Interviewer: The target is an IFT80/172/WDR35 TPR domain-containing protein from Tylenchomorpha, possibly one domain of it: MVNLAMFKFDRALELALKSNSHLDTVLGYRQRFLEQTGRRETDPKFLKHLSQVEIDWPHIREKIQEDEEKERRAR

The starting nanobody, numbered sequentially along its chain, is: QVQLQESGGGLVQAGGSLRLSCVASGRGASIDNAVWFRQAPGKERKFVAAIAGDNTDYAESVKGRFTISRDNAKNTVHLQMNSLKPEDTAVYYCHSIDFPRYEGYWGKGTQVTVSS

Predicted starting complex, target first:
């Protein structure tokens, strides 16, 4: 479960960089995942991009809450 | 509040070495991650090297010449710079993130000048 999720973040990061879009969303979802699992960031690739990107954390938190609600309703 | 201070810059001839340090201080200060960036006059800031946990990453232009390391006992991250070139001339900045608060901190920079 955790290893599969971390692999998906690596793939999501690659796609965001190639498309030059959604980088803040990928970084925000990863941060929430790490917080929920009690983990610290140990991947320099993500750290590098976190240092360079100005993230609107209130907006990202709202987006994550909306996506989680949609997922619950789709059950 | 965490504060970061870089040191170890200076003037060195091409082929020489310098060791930069980034020291974290302040209440509850801890440095378990860091990214070094550099900025030459009139150019954009560029990635140099990063450390997170036991993992490191390097810009291609410095790979094999620079080594990033961490000394947890002293809340310090080092950048060992060997085989320096004039192209390495820049102000070097350290950045670290306090992940519980998700707040980034920049140092004020240290000048590195490599003469031919």
């Amino acid at each position: 479960m955790v290893n599969l999720a971390m692999f998906k973040f690596d793939r999501a990061l690659e796609l965001a960089l190639k498309s030059n879009s959604h980088l803040d969303t990928v970084l925000g979802y990863r941060q929430r995942f790490l917080e929920q699992t009690g983990r610290r960031e140990t991947d320099p690739k993500f750290l590098k991009h976190l240092s360079q990107v100005e993230i609107d954390w209130p907006h990202i938190r709202e987006k994550i809450q909306e996506d989680e609600e949609k997922e619950r309703r789709a059950r | 509040q965490v504060q970061l201070q870089e040191s170890g810059g200076g003037l060195v001839q091409a082929g020489g070495s310098l060791r930069l340090s980034c020291v974290a201080s302040g209440r509850g200060a801890s440095i378990d991650n860091a990214v070094w960036f550099r900025q030459a006059p009139g150019k954009e800031r560029k990635f140099v090297a990063a450390i997170a946990g036991d993992n490191t990453d390097y810009a291609e232009s410095v790979k094999g010449r620079f080594t990033i390391s961490r000394d947890n006992a002293k809340n310090t991250v080092h950048l060992q710079m060997n085989s320096l070139k004039p192209e390495d001339t820049a102000v070097y900045y350290c950045h670290s993130i306090d992940f519980p608060r998700y707040e980034g901190y920049w140092g004020k920079g240290t000048q590195v000048t490599v003469s031919s």

Every structure and outcome here is a computed prediction, with nothing measured in a lab.

Would P100D+E103Q, in CDR3 of a binder that starts without a reliable pose, make binding worse or better?

Designer: Better, as predicted, so this becomes the running best. D100 has no steady partner and Q103 only grazes target W57 and R61, so the contacts don't explain the gain.

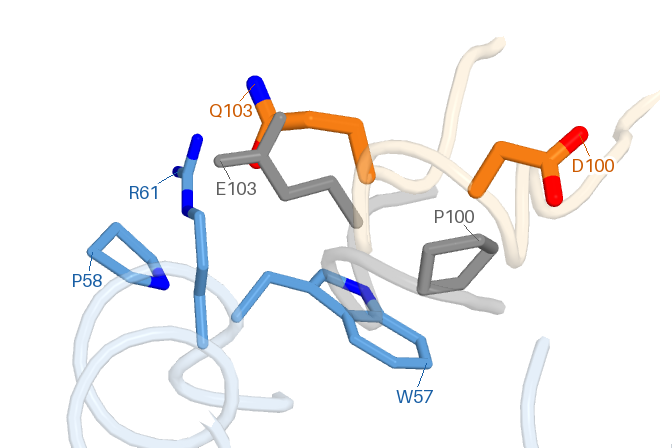
P100D+E103Q near target W57, P58 and R61, with the old binder laid onto the new pose, old side chains gray, new ones orange and target residues blue. The close-ups each come from a single predicted structure, whose polar contacts are dashed; the text counts only contacts that most of the models share.

Interviewer: Binder D57 forms salt bridges with target K45 and K48, while F99 rests against target Q31, E41 and L47. How does D57G+F99L affect binding strength?

Designer: Predicted strength decreases, and the pose becomes uncertain. Losing either the charge or the aromatic ring could be responsible.

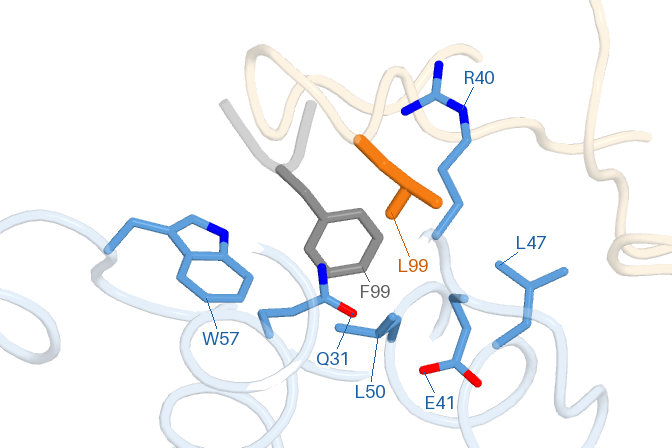
F99L among target Q31, E41, L47 and W57.

Interviewer: Binder V35 sits against target L47 and K48, and I51 brushes target P44 and L47. Is V35W+I51M neutral?

Designer: No, it's predicted to be very detrimental, with no dependable pose. Tryptophan may be too bulky there, though neither swap is isolated.

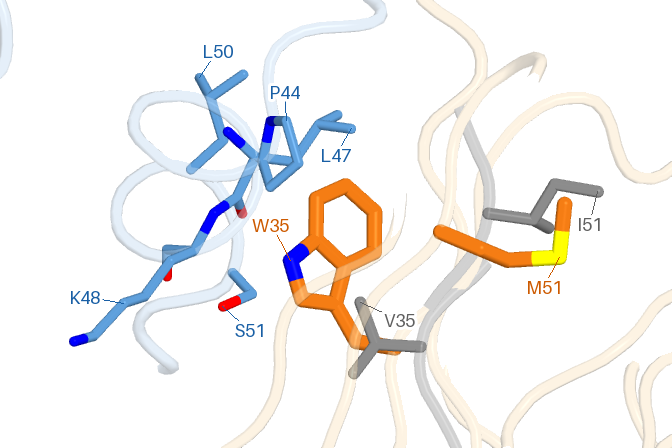
V35W+I51M near target P44, L47 and K48.

Interviewer: In CDR3, Y102 touches target Q31, W57, R61 and I64 and hydrogen-bonds to E35. What is the consequence of Y102W?

Designer: Greatly enhanced predicted binding, making this the running best. W102 keeps those contacts and adds packing on target G28, E35 and I60, so the larger ring probably fills the space between helices better. Elsewhere, contacts shift, and binder R45 gains a backbone hydrogen bond to target S51.

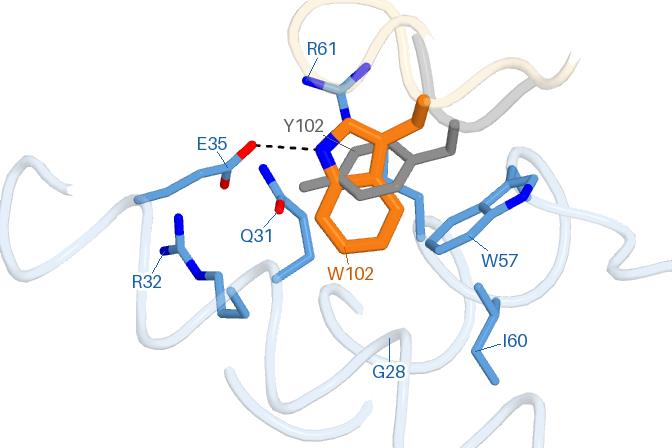
Y102W among target G28, Q31, E35, W57 and I60.

Interviewer: In CDR2, A50 just reaches target P44, and G53 skims target E41 and T42. Would A50V+G53A bind worse or better?

Designer: Better, by prediction, and both swaps join the running best. V50 presses against target P44 and L47, A53 meets target T42, and W102 adds target R32. Slightly larger side chains plausibly close gaps, though neither earns the credit alone.

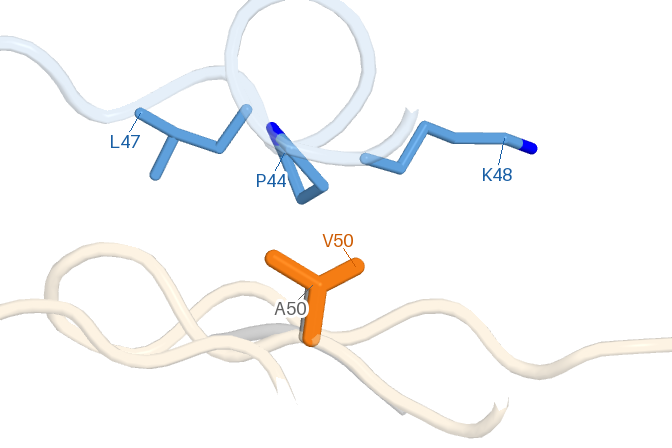
A50V beside target P44, L47 and K48.

Interviewer: V50 lies against target P44 and L47, while Q103 grazes target W57 and P58. What is the impact of V50I+Q103Y?

Designer: Computed binding strength falls sharply, and the binder has no clear placement. Either enlargement might crowd the interface.

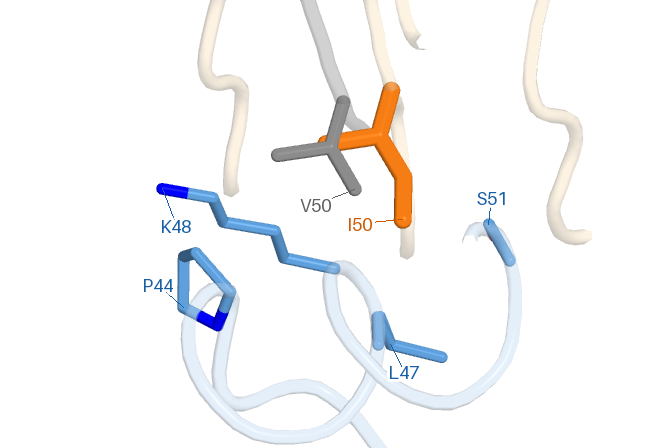
V50I beside target P44, L47, K48 and S51.

Interviewer: Binder I31 in CDR1 has no steady contact, while W102 touches target residues including Q31, E35 and W57. Is I31L+W102S a neutral change?

Designer: No, it's modelled as highly detrimental, without a trustworthy pose. The lost ring is the likelier cause, but this mutant can't separate the swaps.

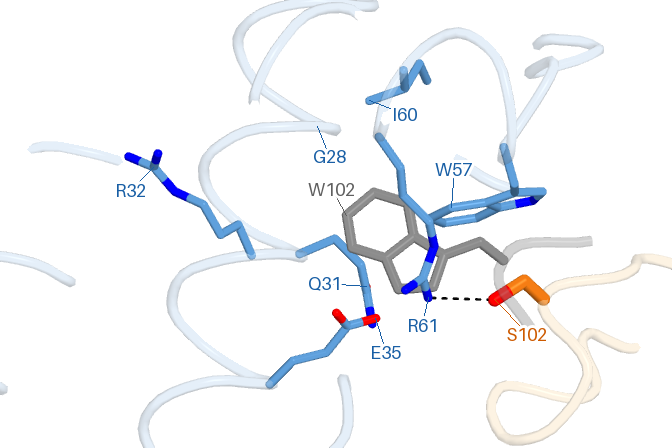
W102S among target Q31, E35, W57 and I60.

Interviewer: A52 in CDR2 nestles against target T42 and P44. How would you summarise A52G?

Designer: Greatly reduced predicted binding, with no settled pose. The methyl group may supply essential packing, or glycine may loosen the loop.

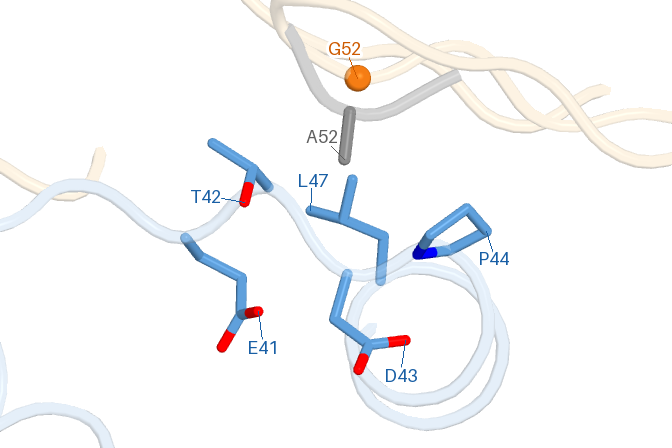
A52G near target T42, P44 and L47.

Interviewer: Binder W102 packs between target helices and hydrogen-bonds to E35. Would W102F make binding worse or better?

Designer: Far worse in the prediction, and the pose is unreliable. Aromatic character seems insufficient: phenylalanine is smaller and lacks the hydrogen-bond donor that tryptophan and tyrosine both offer target E35.

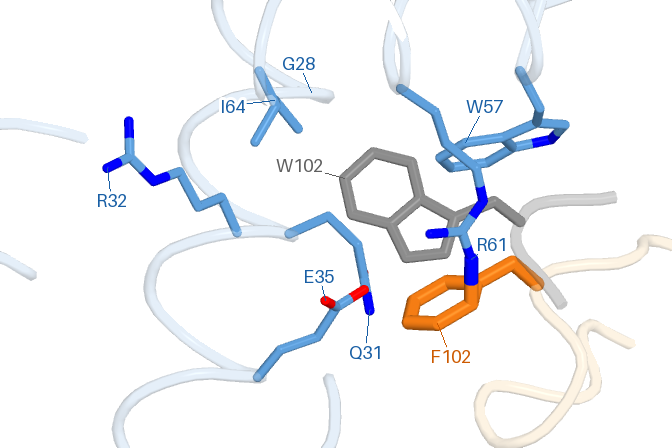
W102F among target Q31, E35, W57 and I64.

Interviewer: V35 in CDR1 leans on target L47. What does V35P do to binding strength?

Designer: Expected strength drops steeply, and no convincing pose emerges. Proline lacks a backbone NH and may distort the strand supporting this contact.

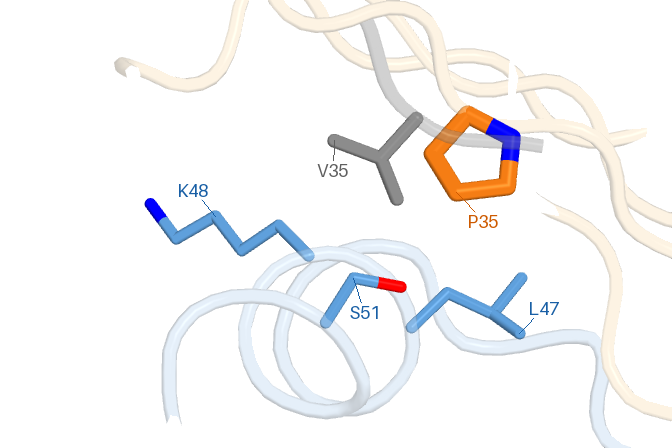
V35P near target L47, K48 and S51.

Interviewer: Binder A52 touches target T42 and P44, and F99 touches target Q31, E41, L47 and W57. Is A52G+F99H neutral?

Designer: No, it's predicted to be strongly detrimental, leaving the placement uncertain. A52G does that alone, so the effect of the more polar histidine is unknown.

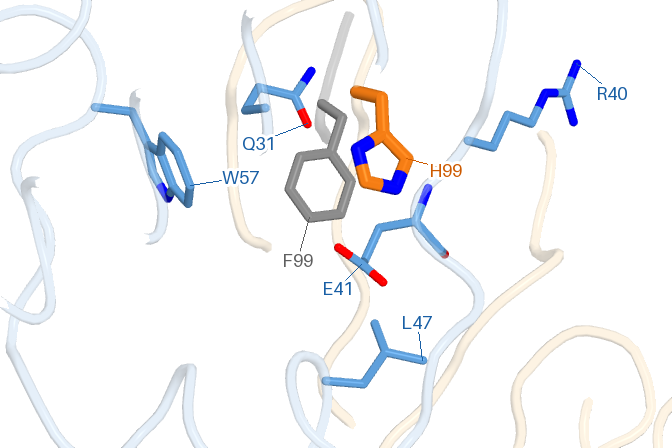
F99H among target Q31, E41, L47 and W57.

Interviewer: Binder F99 and W102 both lie against target Q31 and W57. What is the binding consequence of F99L+W102K?

Designer: Much reduced binding, as modelled. L99 keeps only target E41. K102 forms a salt bridge with target E35 and meets W57 through packing and a backbone hydrogen bond. Removing both rings probably costs too much buried surface.

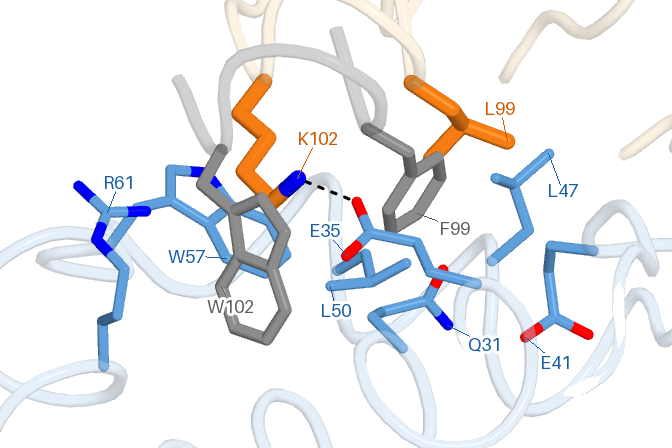
F99L+W102K near target E35, E41, L47 and W57.

Interviewer: Would W102K alone, replacing the ring that contacts target E35, W57 and R61, be worse or better?

Designer: Far worse, by prediction. Lysine pairs with target E35 and touches W57, but sits near the positive R61, and binder R45 loses its hold on target S51. A salt bridge apparently cannot replace the ring's broad packing.

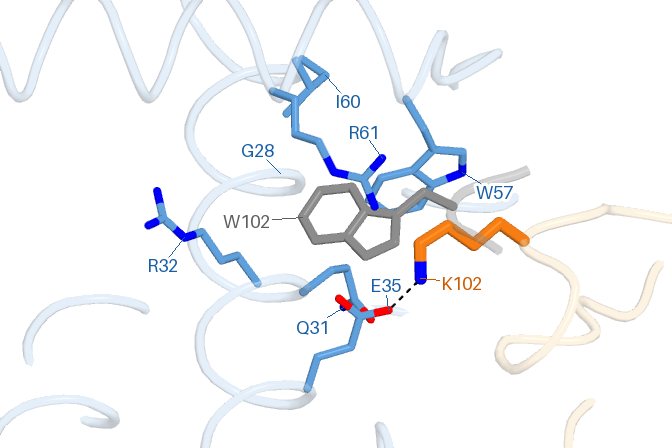
W102K among target E35, W57 and R61.

Interviewer: Binder V35 contacts target L47, and in the running best D100 forms a salt bridge with target R40. What is the impact of V35P+D100H?

Designer: Predicted binding strength decreases greatly, with no reliable pose. V35P alone is enough for that, so little can be said about histidine.

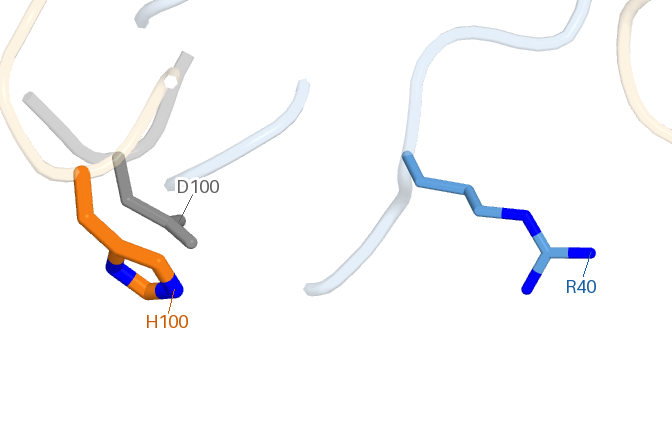
D100H beside target R40.

Interviewer: D32 in CDR1 also pairs with target R40, while F99 rests on target Q31, E41, L47 and W57. Is D32N+F99G neutral?

Designer: No, it's computed to be very detrimental, and the pose is unresolved. The missing charge, the missing ring or both could explain it.

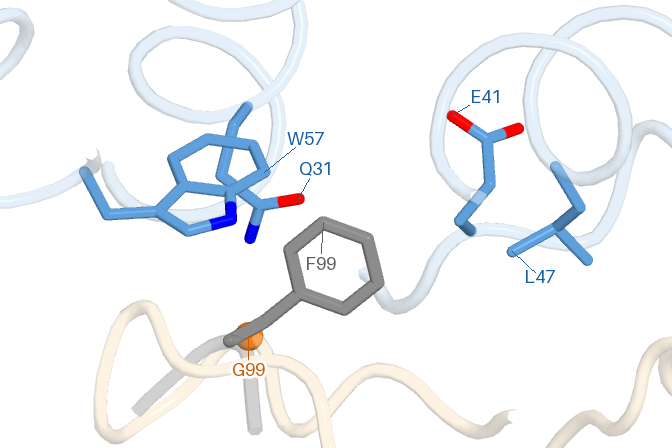
F99G among target Q31, E41, L47 and W57.

Interviewer: Binder A53 touches target T42, and D100 pairs with target R40. How would you summarise A53G+D100R?

Designer: Essentially unaltered predicted binding, so the running best stays. G53 skims target E41 and T42, R100 grazes target R61, and binder A52 loses target P44. The D100 salt bridge looks dispensable, unless the swaps offset each other.

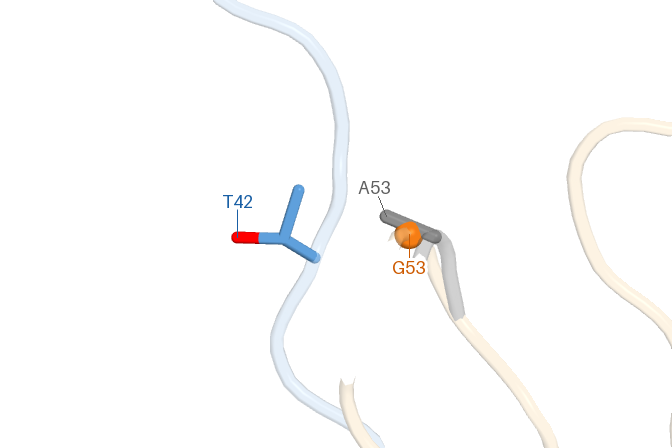
A53G beside target T42.

Interviewer: With A52 against target T42 and P44, and D100 paired with target R40, would A52E+D100T bind worse or better?

Designer: Far worse, as predicted, with no credible placement. Since position 100 seems tolerant, I suspect the long, charged glutamate fits poorly at 52, though it isn't isolated.

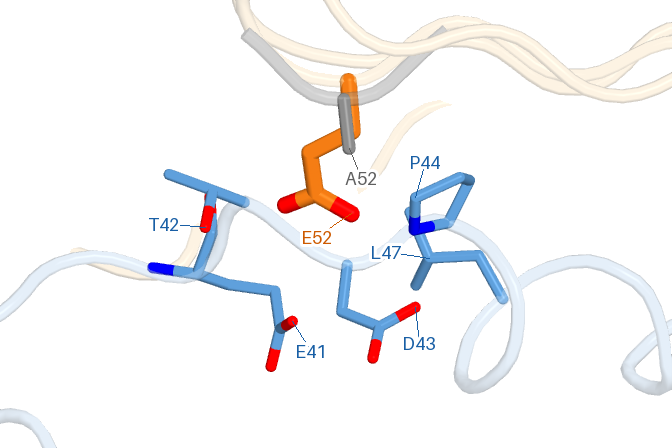
A52E near target E41, T42, D43 and P44.

Interviewer: Binder W102 reaches from target G28 and E35 across to W57 and I64. How does W102S by itself affect binding strength?

Designer: Modelled strength falls sharply, and the pose is uncertain. Serine is probably too small to span the helices, and this swap suffices to explain the earlier I31L+W102S result.

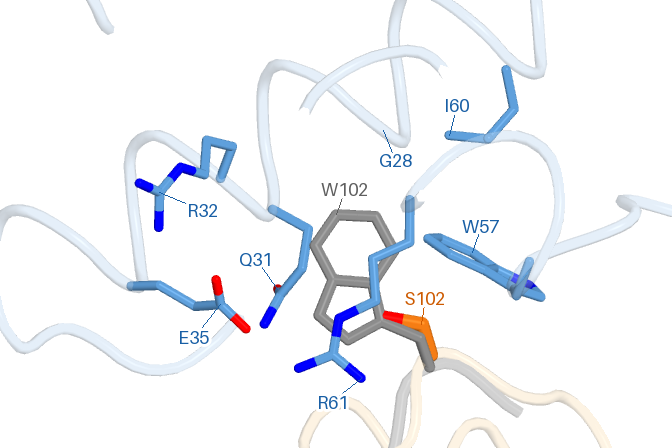
W102S laid onto the earlier design's pose, among target G28, Q31, E35 and W57.

Interviewer: Which design comes out best overall?

Designer: The mutant carrying A50V+G53A+P100D+Y102W+E103Q, which has a confident modelled interface and is predicted to bind far better than the start: QVQLQESGGGLVQAGGSLRLSCVASGRGASIDNAVWFRQAPGKERKFVAVIAADNTDYAESVKGRFTISRDNAKNTVHLQMNSLKPEDTAVYYCHSIDFDRWQGYWGKGTQVTVSS

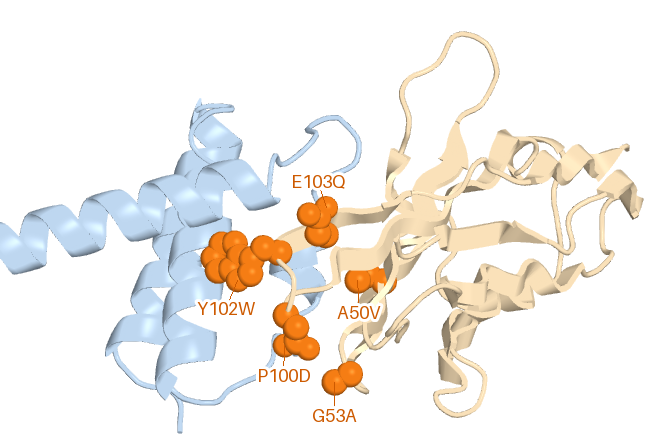
The whole final complex, with the target pale blue, the binder pale orange and side chains that differ from the start as orange spheres.

Interviewer: What does this target want from a binder?

Designer: Above all, the predictions favor tryptophan at binder position 102, a large ring that packs between the target's helices and donates a hydrogen bond to E35. Tyrosine, phenylalanine, lysine and serine all fall well short.

Against target T42, P44 and L47, they favor compact nonpolar side chains: alanine at 52 and valine at 35 and, less certainly, valine at 50. Phenylalanine at 99 looks worth keeping, as do binder D32 and D57 opposite target R40 and K48, though that evidence comes only from paired swaps. Binder framework residues F37, R45 and F47 add contacts along target K48 to Q52, while positions 53 and 100 appear more forgiving.

The predictions argue against glycine at 52, proline at 35 and trading the ring at 102 for a charge pair, and more tentatively against extra bulk at 35, 50 or 52.